# Designing a minibinder against an Acinetobacter baumannii transglycosylase

The target is a transglycosylase SLT domain-containing protein from Acinetobacter baumannii, and the sequence here may be just one domain of it.

Target sequence: MKQFEKHGNQLIRAAREVGVDPQKVILISGLESSFIANNVSESGATGLGQFTNGTFMDRIKASKHPELQALKGKSRSEILSYRSNPRIASLALAEHIKDAEERVKNLLEQMGSTHQLH

Starting minibinder, 91 residues: SEEFYRLLNEFNEAVKNGDRKKAKEVAQKLIKILDEEEKNAKTKEDLRIVLSEGIKLAQAMIAAIMLGFGHLVDSLDKVLDKMEKIAKKLQ

Predicted structure:
């Protein structure tokens, strides 16, 4: 698939940098964006990660990755335009997936701890 | 609730069938049920039930997102936010 060849390496590198399985990032991006870096859906979801405005702004605000952190001082419109940047979108998606998996893990631990404290 | 788990099965079937619109619609119904159950909760045990249901929904949504249902990312975030708030109430 030629679209995958354009951006697959960016997705793989971003996943490894963040510490998430590259196959997860590639699968999600491929199905959501069809591997088109500037794809905009009917709902406004944009880029390889198909981020909506609010979700992307929240991701940038919470990010621990230096390249994403560097965006924090830019205007909202400039930050949102980075959703079409293949490097930035790949990092943001990979980090978002890793964060979601960790949040579920933490909730499961809290539910077990809460139950035992009875 | 019994309704929650019936709809969770419908969510999983929609994902299995590749029905992106149905999966999102059922996920929204599931989130609404969690909201109503939290609002009506009177005991910590009621809240533990909501937390257990919400964790199961989050797990199902992560699995769906990993199968290509990335349009569910915003819904997953909302569920996790709510479950984390409920978990704090149980501390």

The site is mostly helical. The binder's third helix lays nonpolar side chains against target Ile28, Ala100, Val104, Leu107, Leu108 and Met111. Its fourth helix adds more packing and offers acidic side chains to target Thr52, Thr55, His96 and Arg103, while target Glu32 meets binder Arg20 and the backbone at the start of that helix.

All the structures and binding outcomes here are computed, not measured. Each variant makes one or two swaps in the running best, which at first is the starting design.

Variant 1. How does predicted affinity change with R20K/I55W? Result: It falls sharply. Binder Arg20 starts in a salt bridge with target Glu32, and binder Ile55 nestles against target Leu107, Leu108 and Met111. The variant cannot be placed reliably, so its contacts are unknown. Lysine keeps the charge whereas tryptophan adds considerable bulk, making crowding a plausible but unproven cause. Neither swap is kept.

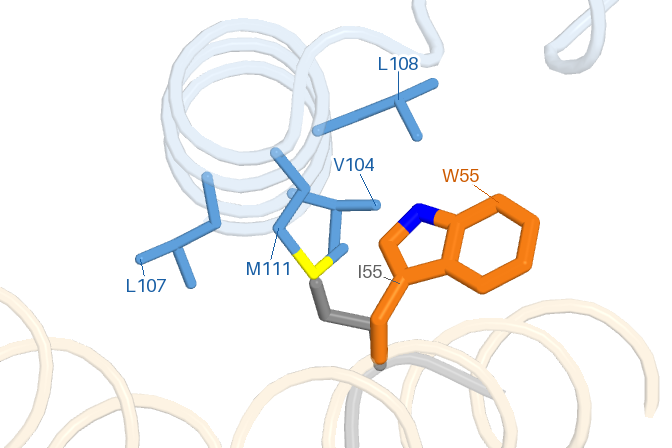
I55W is shown with the old side chain in gray, the new one in orange, and target Val104, Leu107, Leu108 and Met111 in blue. The close-ups each come from a single predicted structure, whose polar contacts are dashed; the text counts only contacts that most of the models share.

Variant 2. Does L80Y give better predicted affinity than the running best has? Result: No, far poorer. Binder Leu80 rests against target Ala100 and Arg103, and with tyrosine there, no dependable binding arrangement emerges. A rigid ring tipped with a hydroxyl may not fit the space that leucine fills. Leu80 stays.

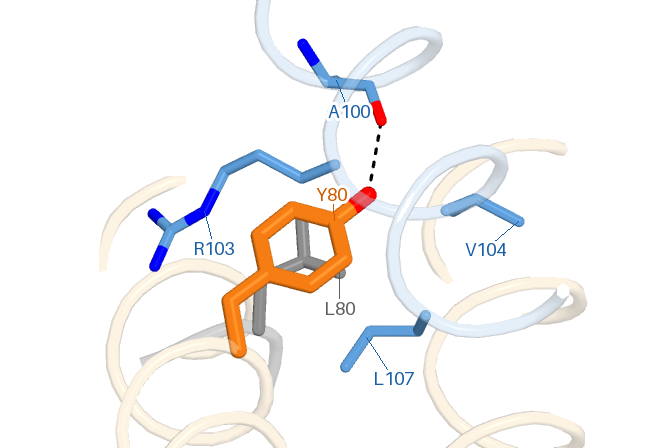
L80Y is shown with target Ala100, Arg103, Val104 and Leu107.

Variant 3. Does G68R/H71Y affect how the binder holds the target? Result: It seems to, as modelled binding weakens greatly. Binder Gly68, in a loop, grazes target Leu31 and Glu32, and the backbone of binder His71 hydrogen-bonds to that glutamate. The variant's placement is uncertain. Replacing a flexible glycine could strain the turn into helix 4, though the tyrosine may also contribute. Both swaps are dropped.

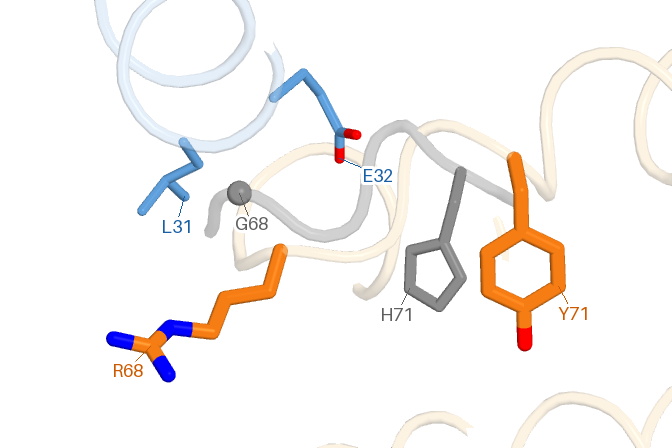
G68R/H71Y is shown with target Leu31 and Glu32.

Variant 4. Is the effect of I55R/Q91D on computed affinity positive, negative or null? Result: Strongly negative. Binder Ile55 faces target Leu107, Leu108 and Met111, whereas the binder's terminal Gln91 has no lasting partner. No trustworthy complex emerges after the swaps. A charge on that greasy patch is the likelier problem, although the pair cannot prove it. The starting design remains the running best.

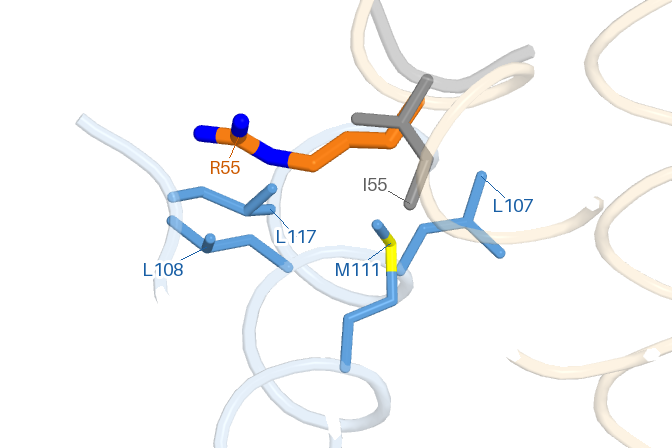
I55R is shown with target Leu107, Leu108, Met111 and Leu117.

Variant 5. What happens to predicted affinity with M66S/G68R? Result: It drops steeply. Binder Met66, on helix 3, leans on target Lys24, and binder Gly68 lies close to target Leu31 and Glu32. The new contacts cannot be read with confidence. Serine may be too short to replace methionine's packing, or arginine may disturb the loop, a possibility shared with variant 3. Neither is carried forward.

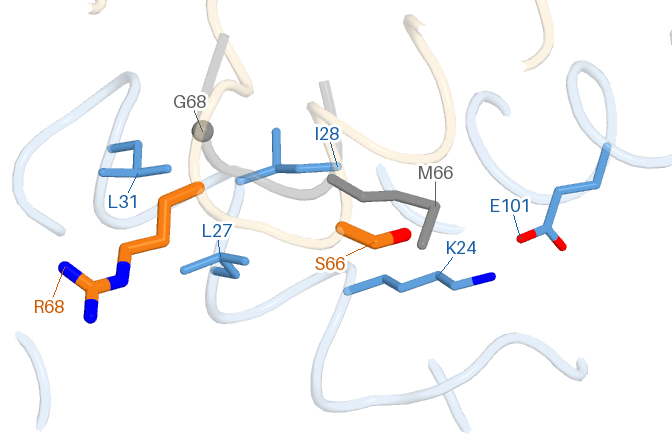
M66S/G68R is shown with target Lys24, Leu27, Ile28, Leu31 and Glu101.

Variant 6. Does D77E/E84R beat the running best on expected affinity? Result: No, it is much poorer. On helix 4, binder Asp77 hydrogen-bonds to target His96, while binder Glu84 forms a salt bridge with target Arg103 and touches Leu107. The variant has no reliable placement. Reversing a charge beside Arg103 would plausibly cause repulsion, and the longer glutamate could also misalign the hydrogen bond. Both original acids stay.

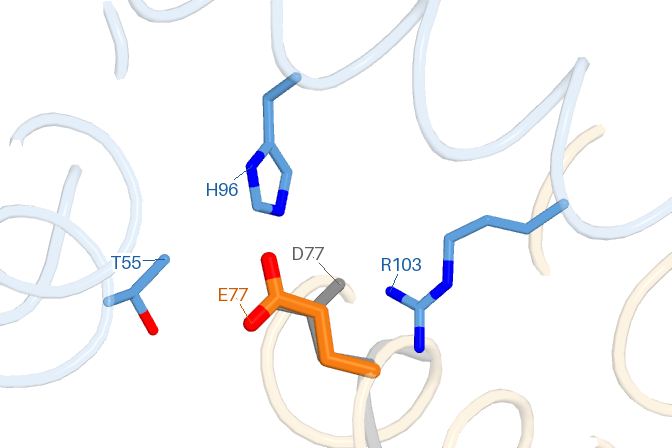
D77E is shown with target Thr55, His96 and Arg103, with the variant laid onto the earlier design's pose.

Variant 7. Does I62R make a difference to modelled binding? Result: Apparently so, and it becomes far weaker. Binder Ile62, on helix 3, sits against target Ala100 and Val104. Arginine instead packs against target Glu101 and forms a salt bridge with it, but also comes close to the positive target Lys24. The new bridge seemingly cannot pay for that repulsion and the lost nonpolar contact. Ile62 is retained.

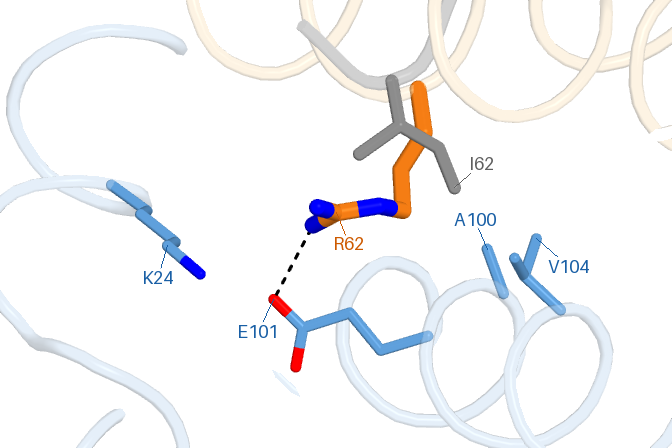
I62R is shown with target Lys24, Ala100, Glu101 and Val104.

Variant 8. Is E84W/L90Q positive, negative or neutral for predicted affinity? Result: Negative, by a wide margin. The swaps remove binder Glu84, which engages target Arg103 and Leu107, and binder Leu90, which lies against target Thr114. Where the variant sits is unclear. Losing the salt bridge is a candidate cause, as in variant 6, but tryptophan's bulk or glutamine's polarity could matter too. Both are discarded.

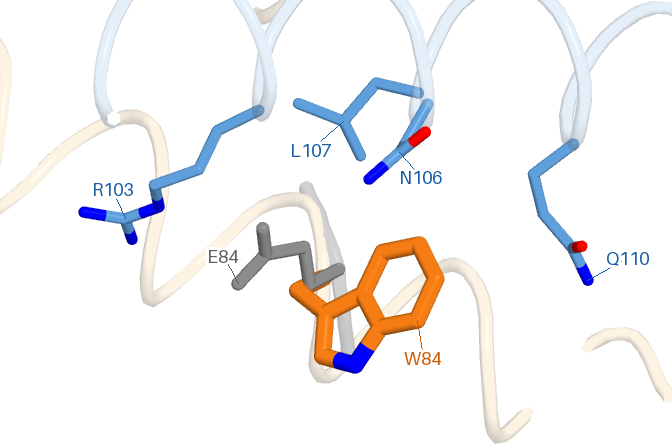
E84W is shown with target Arg103, Asn106, Leu107 and Gln110.

Variant 9. How does predicted affinity respond to R20L? Result: It holds about steady. On the binder's second helix, leucine gives up the salt bridge to target Glu32 and only brushes that residue. Elsewhere, binder Met66 gains contact with target Glu101. The bridge appears dispensable, or its loss is offset by the new packing. With no clear gain, the running best is unchanged.

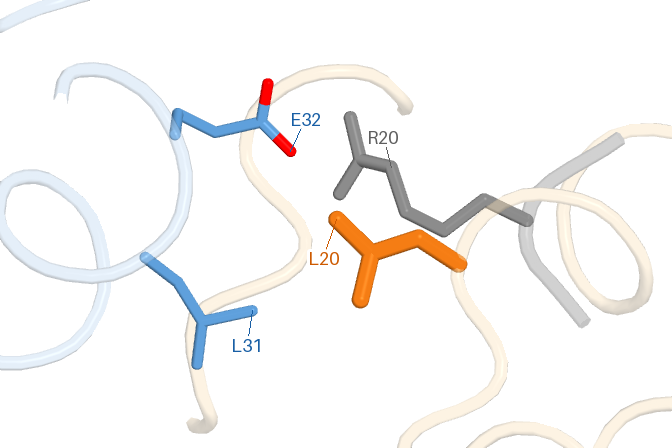
R20L is shown with target Leu31 and Glu32.

Variant 10. Does L80Q improve on the computed affinity of the running best? Result: No, it is far poorer. Binder Gln80 still lies against target Arg103, but trades leucine's packing on target Ala100 for a hydrogen bond to its backbone. That bond probably does not repay the cost of taking a polar amide out of water. Leucine stays.

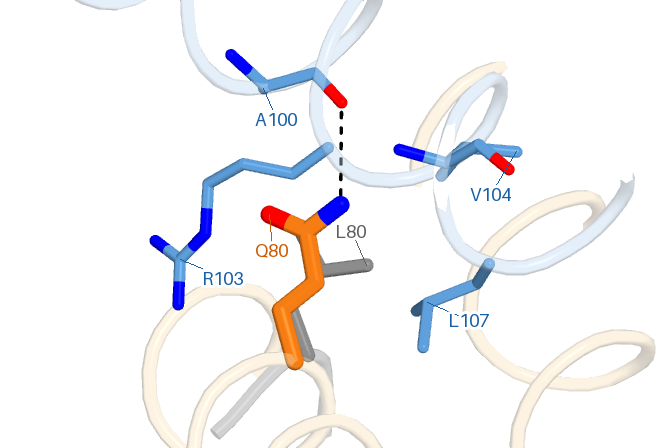
L80Q is shown with target Ala100, Arg103, Val104 and Leu107.

Variant 11. Does I55K alter binding? Result: It seems to, with predicted binding much weaker. Lysine replaces the binder isoleucine that covers target Leu107, Leu108 and Met111, and no convincing complex is found. This time the swap at position 55 stands alone, supporting the idea that this nonpolar patch tolerates charge poorly. Ile55 stays.

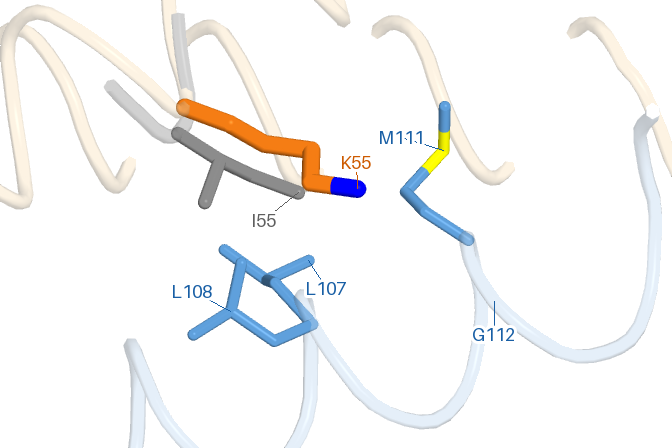
I55K is shown with target Leu107, Leu108, Met111 and Gly112.

Variant 12. Is the predicted effect of I62V/L90V on affinity positive, negative or null? Result: Negative. Both binder side chains remain nonpolar but lose a carbon. Position 62 goes from packing against target Ala100 and Val104 to skimming Val104, and position 90 loses its steady contact with target Thr114. Reach seems to matter, though the loss cannot be assigned to either swap. Neither is kept.

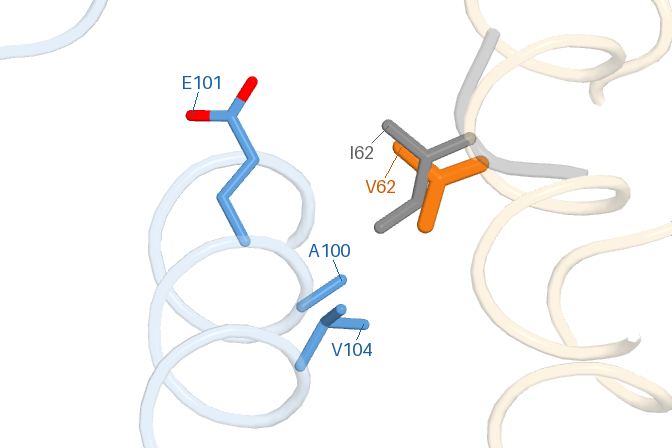
I62V is shown with target Ala100, Glu101 and Val104.

Variant 13. What does V73N do to predicted affinity? Result: It falls a long way. Binder Val73, early in helix 4, packs against target His96, which asparagine hardly touches. The two side chains are similar in size, so the likely trouble is putting a polar group where nonpolar contact is favored. The starting design is still the running best.

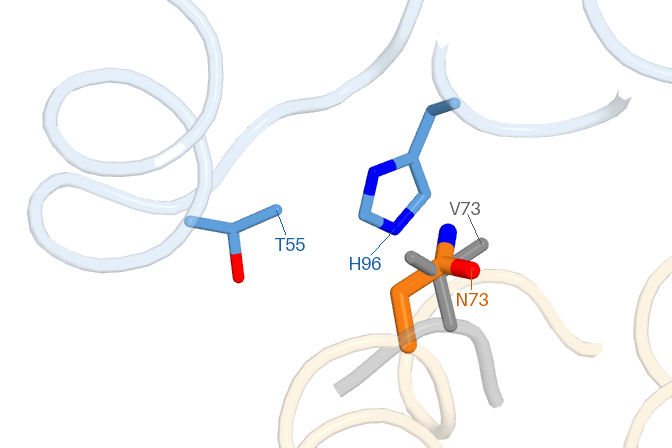
V73N is shown with target Thr55 and His96.

Variant 14. Is expected affinity better with L80D than in the running best? Result: No, it is far poorer. Aspartate replaces the binder leucine that meets target Ala100 and Arg103, and the variant cannot be positioned with confidence. Even beside an arginine, a short acid seems a poor substitute for packing. Together with tyrosine and glutamine, it suggests a need for leucine's shape and nonpolar surface, and the swap is dropped.

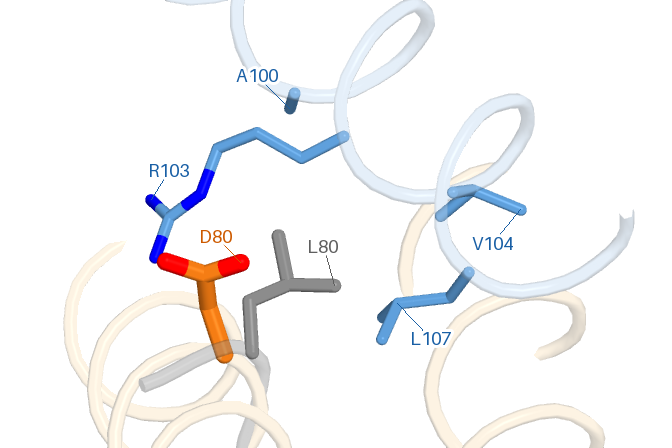
L80D is shown with target Ala100, Arg103, Val104 and Leu107, with the variant laid onto the earlier design's pose.

Variant 15. Does I62M affect predicted binding? Result: It doesn't appear to. Binder Met62 keeps the contact with target Ala100 and meets Glu101 in place of Val104. Binder Gln59, Met66 and Leu80 gain packing on target Leu108, Glu101 and Val104, respectively. A flexible nonpolar chain of sufficient length seems acceptable here, but it offers no clear advantage, so Ile62 remains.

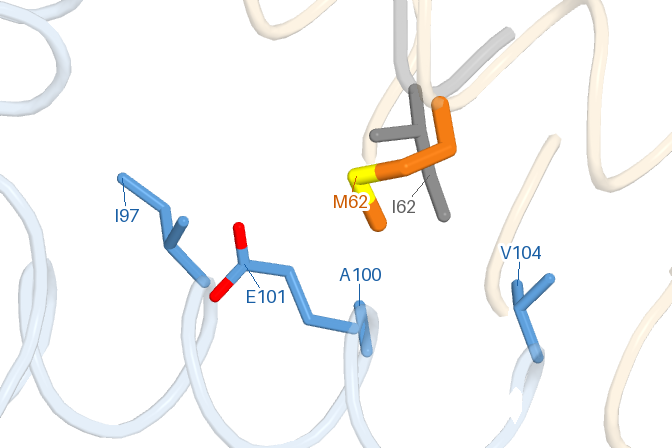
I62M is shown with target Ile97, Ala100, Glu101 and Val104.

Variant 16. Does R20V/L67K have a positive, negative or null effect on computed affinity? Result: Positive. Binder position 20 loses its salt bridge with target Glu32 and finds no steady replacement. At the end of helix 3, binder Leu67 grazes target Leu27 and Leu31, while its replacement lysine grazes Ile28, Leu31 and Phe35. These faint contacts do not explain the gain, although new packing of binder Val73 on target Phe51 and binder Asp77 on target His96 may help. Neither swap can be credited alone, and both enter the new running best.

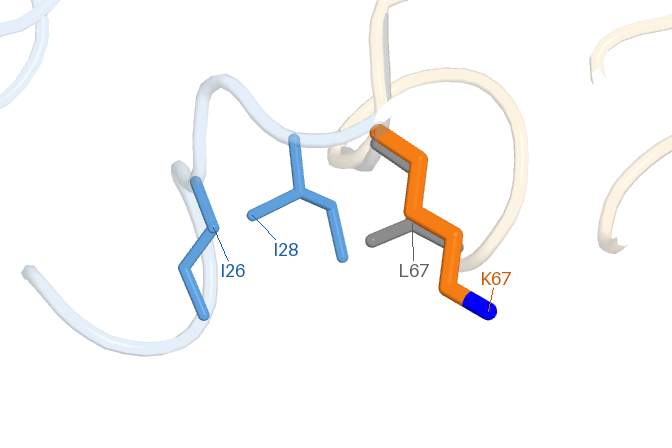
L67K is shown with target Ile26 and Ile28, with the old binder laid onto the new pose.

Variant 17. How does predicted affinity change when G70T is added? Result: It stays about level. In the running best, binder Gly70 opens helix 4 and lightly touches target Gly49 and Gln50. Threonine packs against both, plus target Phe35 and Leu48, and hydrogen-bonds to the Leu48 backbone. Binder Met66 and Lys67 gain contacts too, but binder His71 and Val73 lose their packing on target Gln50 and His96, respectively. The changes may cancel, and the swap is not adopted.

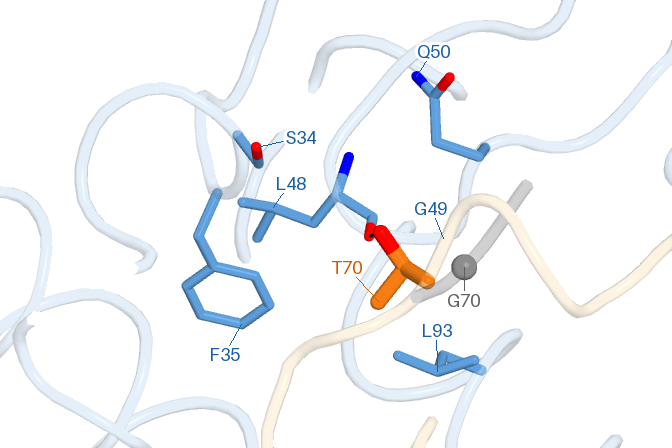
G70T is shown with target Ser34, Phe35, Leu48, Gly49, Gln50 and Leu93.

Variant 18. Does H71R/V73L give better modelled affinity than the running best? Result: No, poorer. Binder position 71 trades packing on target Gln50 for a salt bridge with Glu32. Binder position 73 goes from resting on target Phe51 and His96 to glancing contact with Gly49, Leu93 and His96. Binder Ile65 and Met66 also lose target Ile97, and Met66 loses target Val25. Looser packing may outweigh the new bridge, though either swap could be responsible. Both are dropped.

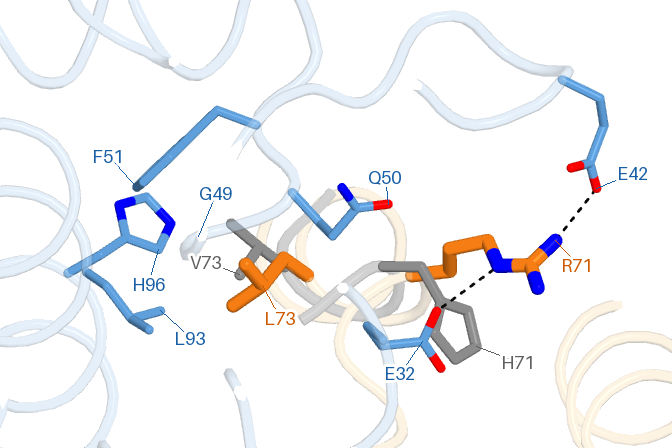
H71R/V73L is shown with target Glu32, Gly49, Gln50, Phe51, Leu93 and His96.

Variant 19. Does V73W affect how the binder holds the target? Result: It seems to, as predicted binding improves. Where binder Val73 meets target Phe51 and His96, tryptophan spreads over His96, Ile97 and Ala100. The binder shifts, its Gly70 backbone regaining a hydrogen bond to target Glu32 and its Asp77 forming a salt bridge with target Arg103. Binder Ile62, Ile65 and Met66 lose packing on target Glu101, Ile97 and Val25, respectively. The broad ring and new polar contacts plausibly outweigh those losses, and the swap is kept.

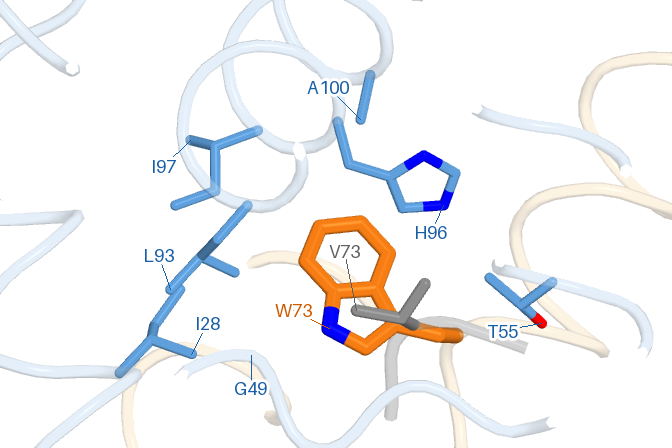
V73W is shown with target Ile28, Gly49, Thr55, Leu93, His96, Ile97 and Ala100.

The best design overall carries R20V/L67K/V73W and is predicted to bind far better than the starting design, with a confidently modelled interface.

Final sequence: SEEFYRLLNEFNEAVKNGDVKKAKEVAQKLIKILDEEEKNAKTKEDLRIVLSEGIKLAQAMIAAIMKGFGHLWDSLDKVLDKMEKIAKKLQ

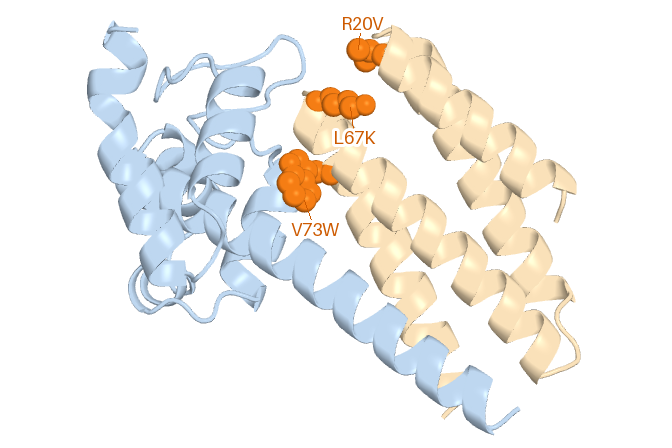
The whole final complex is shown with the target in pale blue, the binder in pale orange and the R20V/L67K/V73W side chains as orange spheres.

What does this target want from a binder? The predictions favor well-fitted nonpolar side chains along the target helix running from His96 to Met111. Binder position 55 suits isoleucine against target Leu107, Leu108 and Met111. Position 62 takes isoleucine or methionine beside target Ala100, and position 80 prefers leucine against target Arg103. At position 73, tryptophan does best, covering target His96, Ile97 and Ala100, though it is tested only alongside R20V/L67K.

Around that core, the favored design keeps binder Asp77, Asp81 and Glu84 facing target Arg103, with hydrogen bonds from binder Asp74 to target Thr55 and from the binder's Gly70 backbone to target Glu32. Binder Met66, Gly68, Asp77, Glu84 and Leu90 look worth preserving, although they are changed only in paired swaps. The salt bridge from binder position 20 appears unnecessary.

The predictions argue against positive charge at binder positions 55 and 62, a small polar residue at 73, and tyrosine, glutamine or aspartate at 80. They also warn against trading core packing for a polar contact: I62R gains a salt bridge and L80Q a hydrogen bond, yet both are predicted to bind far worse.